# Redesigning a minibinder against an Rrf2 family regulator

The target was a bacterial Rrf2 family transcriptional regulator.

Target sequence: MKLSTRSRYGVRLMLALGVKSNQGPIFLKDIARSEEISEKYLSQIIIPLKAKGLVSTFRGAHGGYILARRASEIRLREIVEPLEGDLCLVDCVTLPEVCDRATDCVTRDIWSEMSALILKFLDNVTLEDLIKKYKKQHKKASQNPDFSI

Starting binder: GFDPKKFAREIIEEKDREESEESLYPVGIFLFNWIKAQGDKRATRKAERLLNRMRRLDKRLKKAKSKKEKRRIVRKQRKLLLRMIAI

Backbone model:
Amino acid sequence: MKLSTRSRYGVRLMLALGVKSNQGPIFLKDIARSEEISEKYLSQIIIPLKAKGLVSTFRGAHGGYILARRASEIRLREIVEPLEGDLCLVDCVTLPEVCDRATDCVTRDIWSEMSALILKFLDNVTLEDLIKKYKKQHKKASQNPDFSI
Amino acid sequence: GFDPKKFAREIIEEKDREESEESLYPVGIFLFNWIKAQGDKRATRKAERLLNRMRRLDKRLKKAKSKKEKRRIVRKQRKLLLRMIAI
Repeated sequence: MKLSTRSRYGVRLMLALGVKSNQGPIFLKDIARSEEISEKYLSQIIIPLKAKGLVSTFRGAHGGYILARRASEIRLREIVEPLEGDLCLVDCVTLPEVCDRATDCVTRDIWSEMSALILKFLDNVTLEDLIKKYKKQHKKASQNPDFSI
Repeated sequence: GFDPKKFAREIIEEKDREESEESLYPVGIFLFNWIKAQGDKRATRKAERLLNRMRRLDKRLKKAKSKKEKRRIVRKQRKLLLRMIAI
């Protein structure tokens, strides 16, 4: 199973906002530059994140994005799910009608259990957990000036 | 440089002029993170108590149905944010 580019970049976008949360609102172009992701693509990713109430935006001289909720209260699922959808391993887990044998399929039960485990893991990781891991790694890297985020 | 308290005051004034129904809770989160970064544990605890009250108001704002109720809630958030600025 592979997370999409949207999900990976969405998590990196949210992490950038969290790590720099005490430095003021951040323009999307600045995140695009530091993360080496196109601004156009980030502008597409941020729409569902804003719709989920994870980020807020301001215009003008104070322009940019900030977190709309505390990082300790943002579950990783809340970032990933709007960008990936249901996170089901197969369609027949969420849409039984797409598989003629969905009600009799014993292997669907296995995939349902695996999907539930994935969702549980994503519910147990917060953006704050990621921020702490990032800062720990980059505290070591800031003692080596060649490393950046 | 950037002045977090001035930023918060300007947002309050802008939202007040617009009679905005938008939550001020994200501005409270931002200001709390800045206060916490200054390292004063007493100020951080005071700011967090105010932020928690703003969070509860934010939840009520999402459930509110009338413009009058929404504006009343935002005015309560404004008062709490001004108290955070004063820390």

Every structure and binding effect described here was computed, and none was measured.

## Round 1: Val27Thr + Glu48Arg

In the binder's second helix, Val27 rested against target Phe58, and in its third, Glu48 formed a salt bridge with target Arg70. The pair of changes produced far looser predicted binding than the starting design, which remained the incumbent. No reliable complex emerged. Charge repulsion at Arg70 and a hydroxyl against the Phe58 ring were both plausible causes.

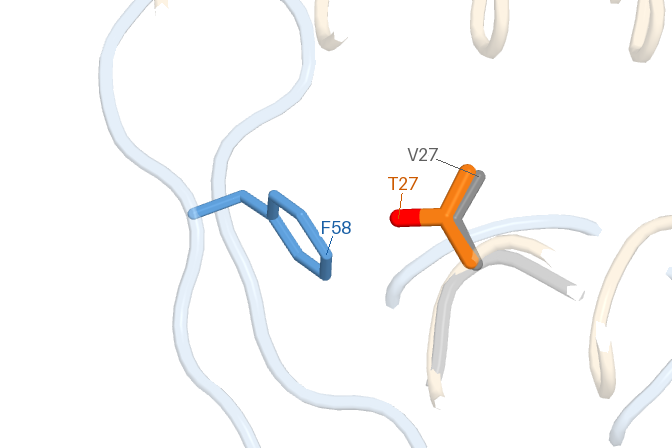
Val27Thr beside target Phe58, with the old side chain gray, the new one orange and target residues blue. The close-ups each come from a single predicted structure, whose polar contacts are dashed; the description keeps to bonds found in a majority of the models.

## Round 2: Trp34Lys + Ala37Tyr

On helix 2, Trp34 grazed target loop residue Asn22, and Ala37 sat against it. The variant's modelled grip loosened, so it was dropped. Both replacements kept similar contacts, but binder Asn33 lost its hydrogen bond to target Ser21, perhaps because the bulky tyrosine nudged the helix.

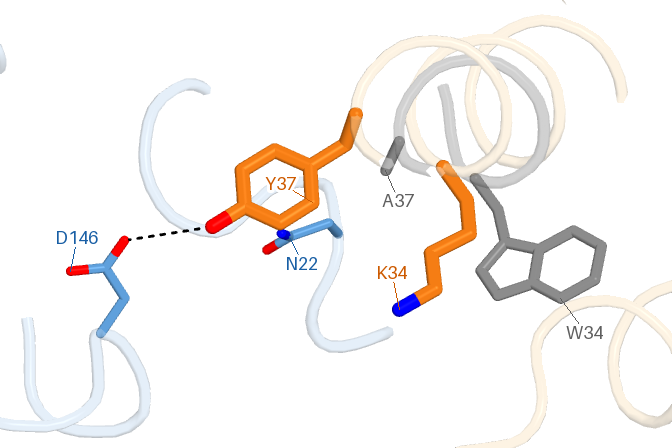
Ala37Tyr and Trp34Lys with target Asn22 and Asp146.

## Round 3: Tyr25Phe + Pro26Asn + Phe32Asp

All three lay in helix 2. Tyr25 brushed target Ala68, Arg70 and Glu73, Pro26 nestled against Ser56, Ile66 and Ala68, and Phe32 skimmed Arg70.

One would expect this variant to bind more weakly than the incumbent. Asp32 gained a salt bridge to target Arg70, but Phe25 made no lasting contact, Asn26 lay against target Phe58 instead, and the bond to Ser21 disappeared. The new ion pair apparently could not offset the rearrangement.

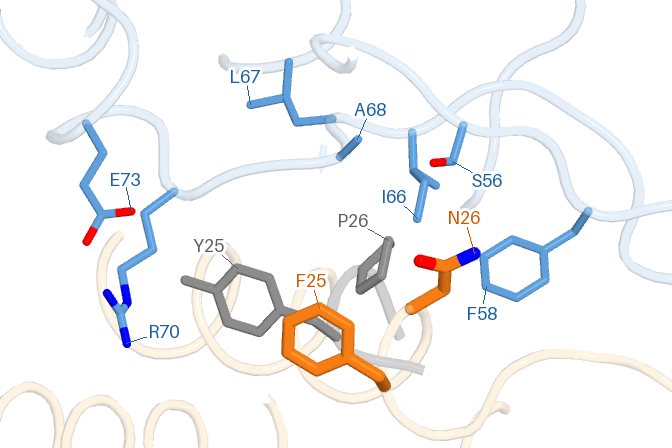
Pro26Asn and Tyr25Phe with target Ser56, Phe58, Ile66, Ala68, Arg70 and Glu73.

## Round 4: Pro26Ala + Asn33Asp

Pro26 touched target Ser56, Ile66 and Ala68, while Asn33, two turns along, hydrogen-bonded to Ser21. With these changes, the binder was predicted to hold the target more firmly, and it became the incumbent.

Ala26 touched only Ile66, while Asp33 kept the hydrogen bond and settled against Ser21 and Asn22. Alanine may have suited the helix better, or aspartate the loop.

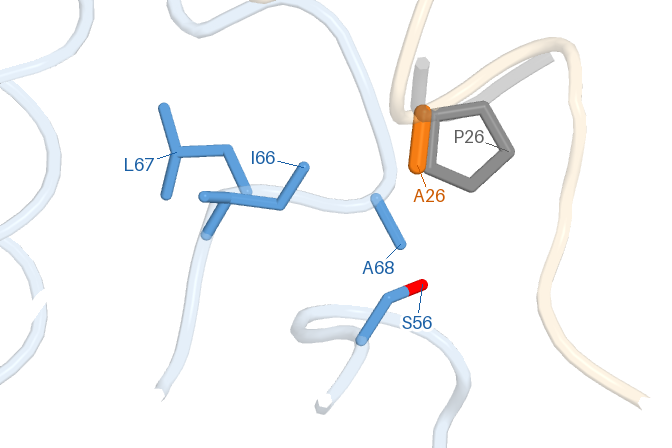
Pro26Ala with target Ser56, Ile66, Leu67 and Ala68.

## Round 5: Glu10Asp + Phe30Asn

Glu10, in helix 1, by then had no lasting target contact. Phe30, in helix 2, leaned on target Asn22 and Gly24. My read of the prediction was a probable gain in affinity, and both changes were carried forward.

Asp10 lay against target His62 and hydrogen-bonded to it, while Asn30 bonded to the Ser21 backbone. Short polar side chains seemed to suit these loops, though either could have supplied the gain.

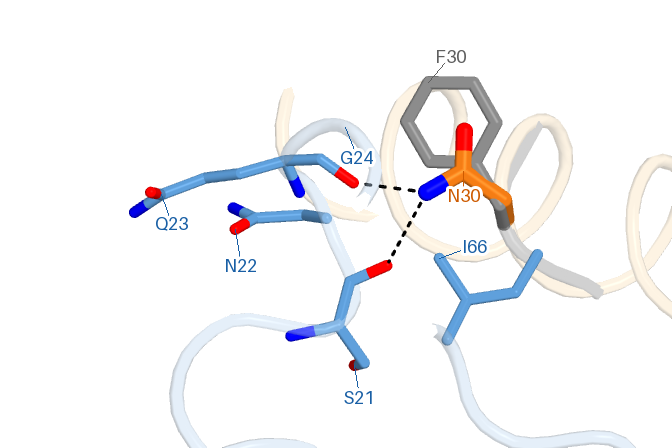
Phe30Asn with target Ser21, Asn22, Gly24 and Ile66.

## Round 6: Phe2Tyr + Asn30Phe

Phe2, in the binder's N-terminal loop, covered target Gln23, Gly24 and Pro25, and Asn30 bonded to the Ser21 backbone. The changes gave looser computed binding than the incumbent.

Tyr2 added a hydrogen bond to target His62. Phe30 lay across Ser21, Asn22 and Gly24 without the backbone bond, and binder Asp33 lost its hold on that loop. I suspected the ring of crowding out these polar contacts.

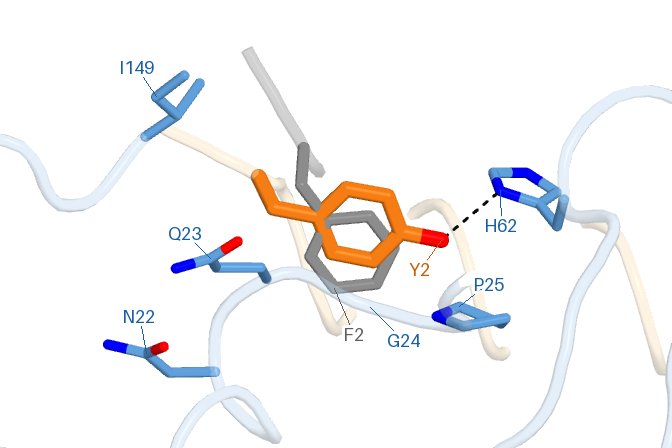
Phe2Tyr with target Asn22, Gln23, Gly24, Pro25 and His62.

## Round 7: Phe2Lys + Asp33Asn + Arg55Glu

Phe2 covered target residues 23–25, Asp33 bonded to Ser21, and Arg55, in helix 3, paired with Glu73 on a target helix. The predicted grip neither tightened nor loosened appreciably, and the incumbent stayed.

Lys2 bonded to the target's Pro25 backbone, Asn33 preserved the aspartate's contacts, and Glu55 found a new partner in target Arg70. These exchanges may have balanced out, and a charge at 33 looked dispensable here.

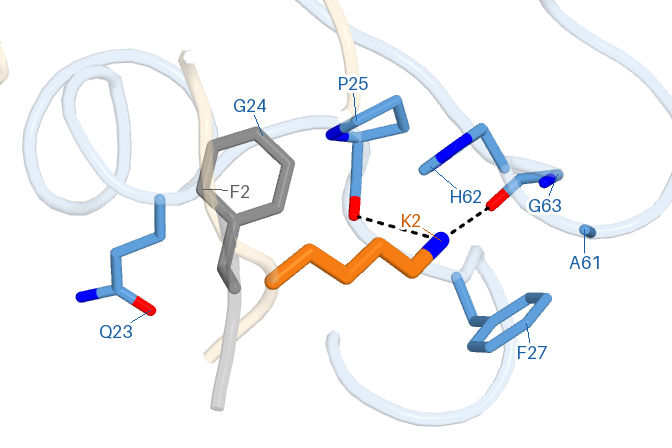
Phe2Lys with target Gln23, Gly24, Pro25 and His62.

## Round 8: Asp10Glu + Ile11Leu + Glu22Ile

In helix 1, Asp10 engaged target His62 and Ile11 touched the strand residue Phe58. Glu22, in the following binder loop, lay against target Thr57 and Phe58. One would expect weaker binding from this variant, which was set aside.

Glu10 kept the hydrogen bond but lost the close fit against His62. Leu11 and Ile22 both met Phe58, although the Thr57 contact went. Those small losses may have added up.

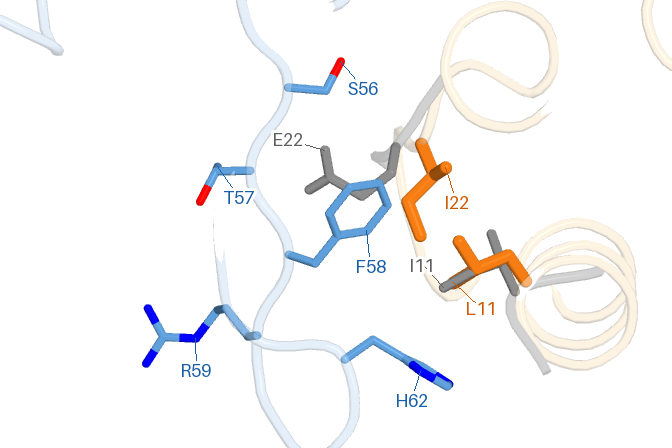
Glu22Ile and Ile11Leu with target Thr57, Phe58 and His62.

## Round 9: Glu22Asp + Leu51Tyr + Arg55Leu

Glu22 touched target Thr57 and Phe58. On helix 3, Leu51 leaned on target Arg70 and Arg55 paired with Glu73. So changed, the binder held the target far less firmly in the model.

Asp22 made no lasting contact, and Tyr51 still met Arg70. Leu55 could not form the salt bridge, and binder Lys36 came near the like-charged Arg70, so poorer electrostatics probably contributed.

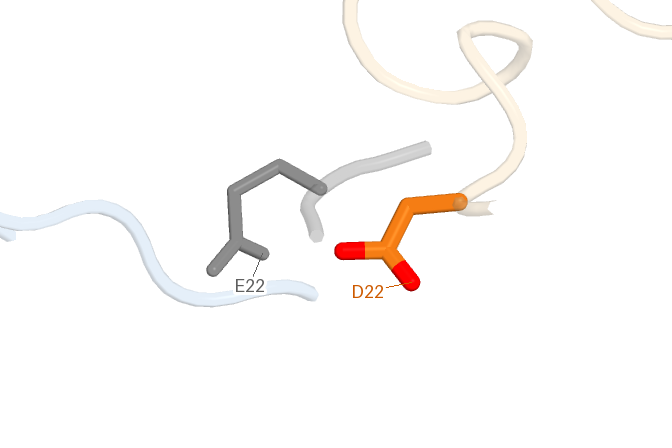
Glu22Asp, with the old binder laid onto the new pose and no target residue close enough to draw.

## Round 10: Glu22Ala + Tyr25Asp

Glu22 lay on target Thr57 and Phe58, and nearby Tyr25 brushed Ala68, Arg70 and Glu73. I read the calculation as a probable loss in affinity, leaving the incumbent in place.

Ala22 retained only Phe58, and Asp25 just grazed Ala68. Binder Arg55 lost its close fit with target Glu73 and approached Arg70, suggesting that the shorter side chains unsettled their surroundings.

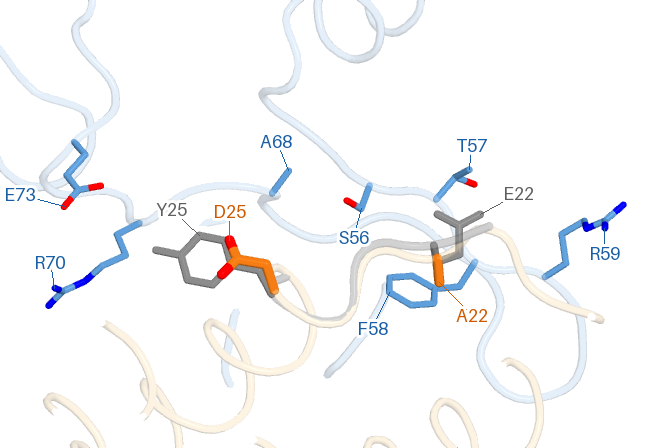
Glu22Ala and Tyr25Asp with target Thr57, Phe58, Ala68, Arg70 and Glu73.

## Round 11: Ile29Arg + Glu48Pro

Ile29, in helix 2, rested on target loop residues Arg69 and Arg70, and Glu48 paired with Arg70. The changes produced far looser predicted binding, with no trustworthy pose. Arg29 presumably faced repulsion from both arginines, while Pro48 removed a countercharge and may have distorted helix 3.

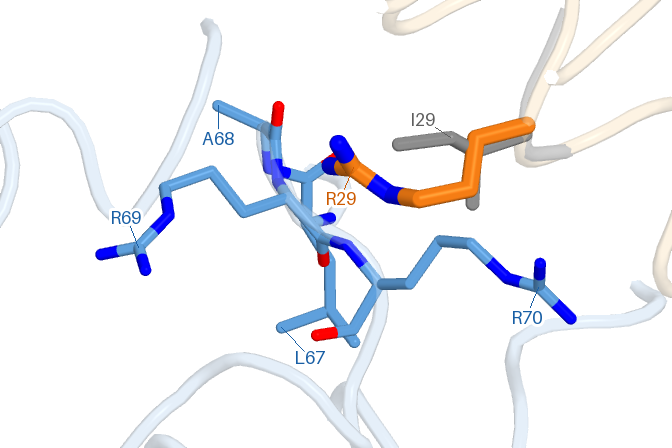
Ile29Arg, laid onto the earlier design's pose, with target Ala68, Arg69 and Arg70.

## Round 12: Phe7Leu + Ala37Val

Phe7, in helix 1, sat among target Pro25, Phe58 and His62, and Ala37 touched Asn22. The computed grip loosened drastically, and the binder could not be placed reliably. Leucine probably filled the site among those three rings poorly, though branched valine could also have crowded Asn22.

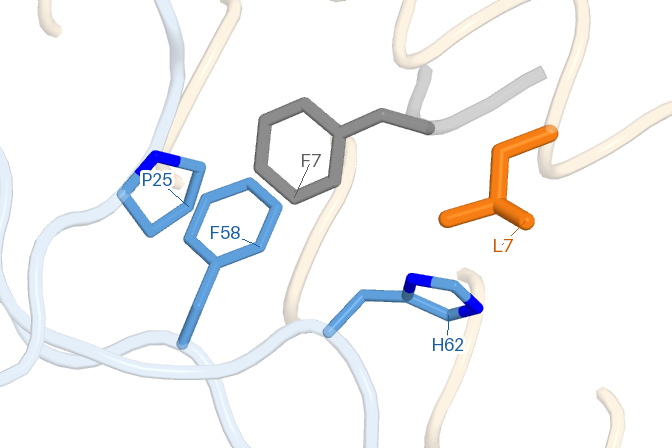
Phe7Leu with target Pro25, Phe58 and His62.

## Round 13: Phe2Arg + Ile29Phe

Phe2 covered target residues 23–25, and Ile29 lay on Arg69 and Arg70. One would expect this variant to bind much more weakly than the incumbent.

The pose shifted. Arg2 engaged target Pro25, Phe27 and Gly63, and Phe29 stayed on the arginines, but binder Phe7 and Asp10 both lost target His62. Either larger side chain might have pushed the binder out of register.

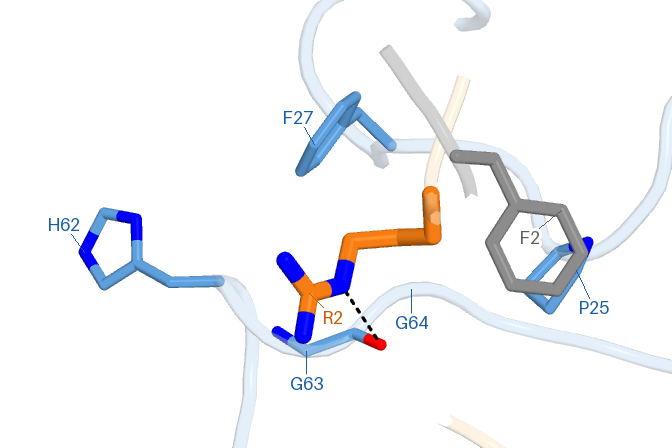
Phe2Arg with target Pro25, Phe27, His62 and Gly63, the old binder laid onto the new pose.

## Round 14: Phe7Glu + Ile29Val

Phe7 contacted target Pro25, Phe58 and His62, and Ile29 the two arginines. With these changes, the binder was predicted to hold on far less firmly, and no credible complex formed. Replacing a well-surrounded ring with a carboxylate seemed likelier to be responsible than trimming one methyl group.

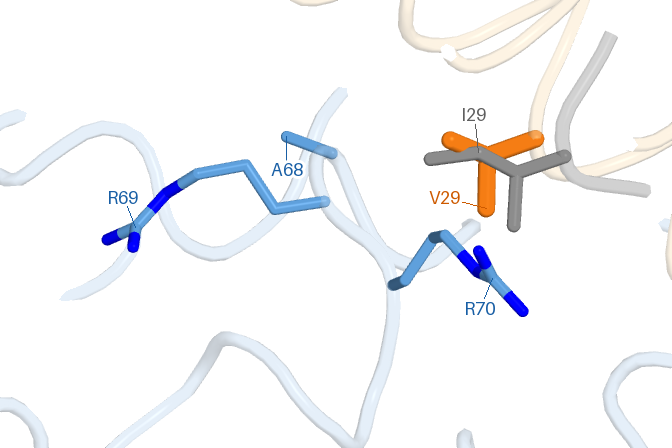
Ile29Val with target Ala68, Arg69 and Arg70.

## Round 15: Asp33Ser + Leu51Trp + Arg55Leu

Asp33 bonded to target Ser21, Leu51 touched Arg70, and Arg55 paired with Glu73. My read of the model was a probable large loss in affinity.

Ser33 scarcely reached its loop, Trp51 remained on Arg70, and Leu55 made no lasting contact. Losing two polar anchors was a likely cause, although, as in round 9, Leu55 came with an aromatic at 51 that could have shared the blame.

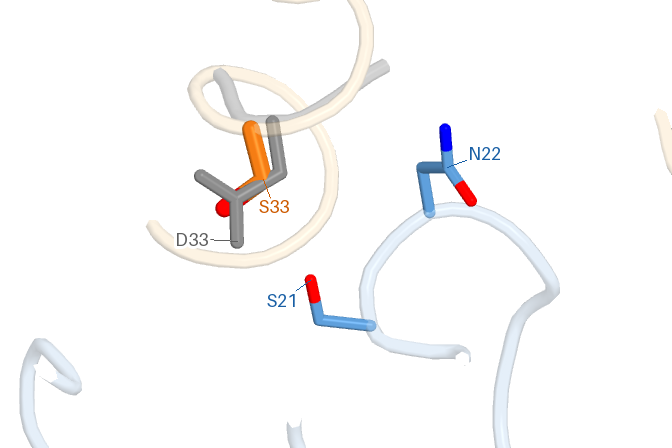
Asp33Ser with target Ser21 and Asn22.

## Round 16: Phe2Tyr + Lys15Gln + Ile29Val

Phe2 covered target residues 23–25, Lys15 in helix 1 had no lasting contact, and Ile29 rested on Arg69 and Arg70. The trio produced tighter predicted binding and became the incumbent.

Tyr2 extended to target Asn22, Gln15 stayed clear, and Val29 kept both arginines. Binder Tyr25 now touched target Arg69 and hydrogen-bonded to Glu73, perhaps because valine let helix 2 settle differently. No change was isolated, but the result pointed toward Phe30 and Glu7 as the liabilities in rounds 6 and 14.

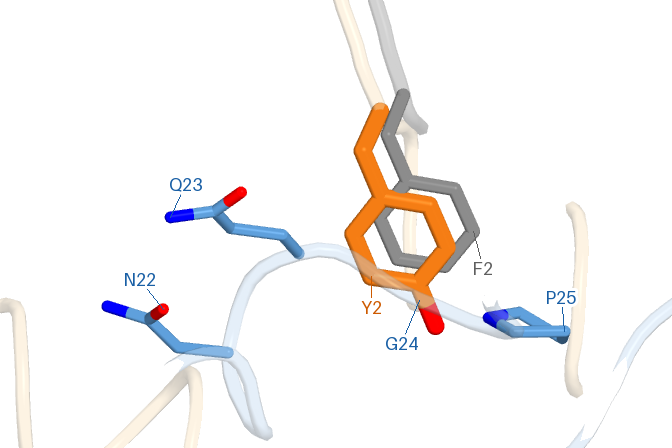
Phe2Tyr with target Asn22, Gln23, Gly24 and Pro25.

## What the target wants from a binder

The best design combined the changes from rounds 4, 5 and 16, and was predicted to bind far better than the start.

Final binder: GYDPKKFARDIIEEQDREESEESLYAVGVNLFDWIKAQGDKRATRKAERLLNRMRRLDKRLKKAKSKKEKRRIVRKQRKLLLRMIAI

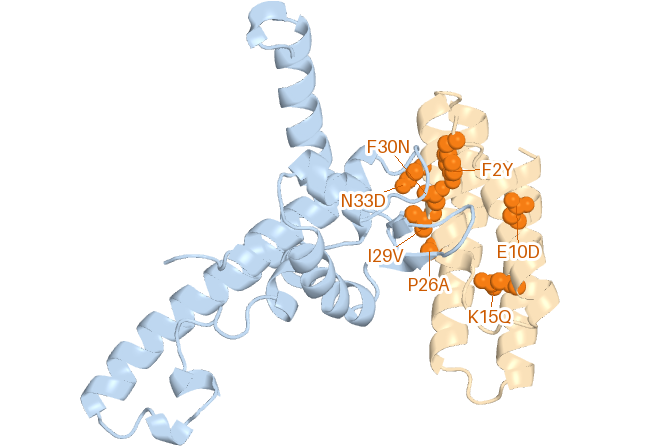
The final complex, with the target pale blue, the binder pale orange and side chains that differ from the start as orange spheres.

Since changes always came in groups, each preference was an inference. Around target Pro25, Phe58 and His62, the predictions favored phenylalanine at binder position 7, nonpolar support from Ile11 and Val27, and a short aspartate at 10. Along the target's 21–25 loop, they favored an aromatic at 2, compact hydrogen-bonding residues at 30 and 33, and alanine at 37.

Facing target Ala68 through Glu73, they favored alanine at 26, a modest aliphatic at 29, leucine at 51 and tyrosine at 25, with binder Glu48 and Arg55 pairing with target Arg70 and Glu73, respectively.

The combinations to avoid, by these predictions, were those that removed the Phe7 ring or the Glu48 acid, put bulk or positive charge at 29, enlarged 37 or 51, left 55 nonpolar, or broke the hydrogen bonds to target Ser21.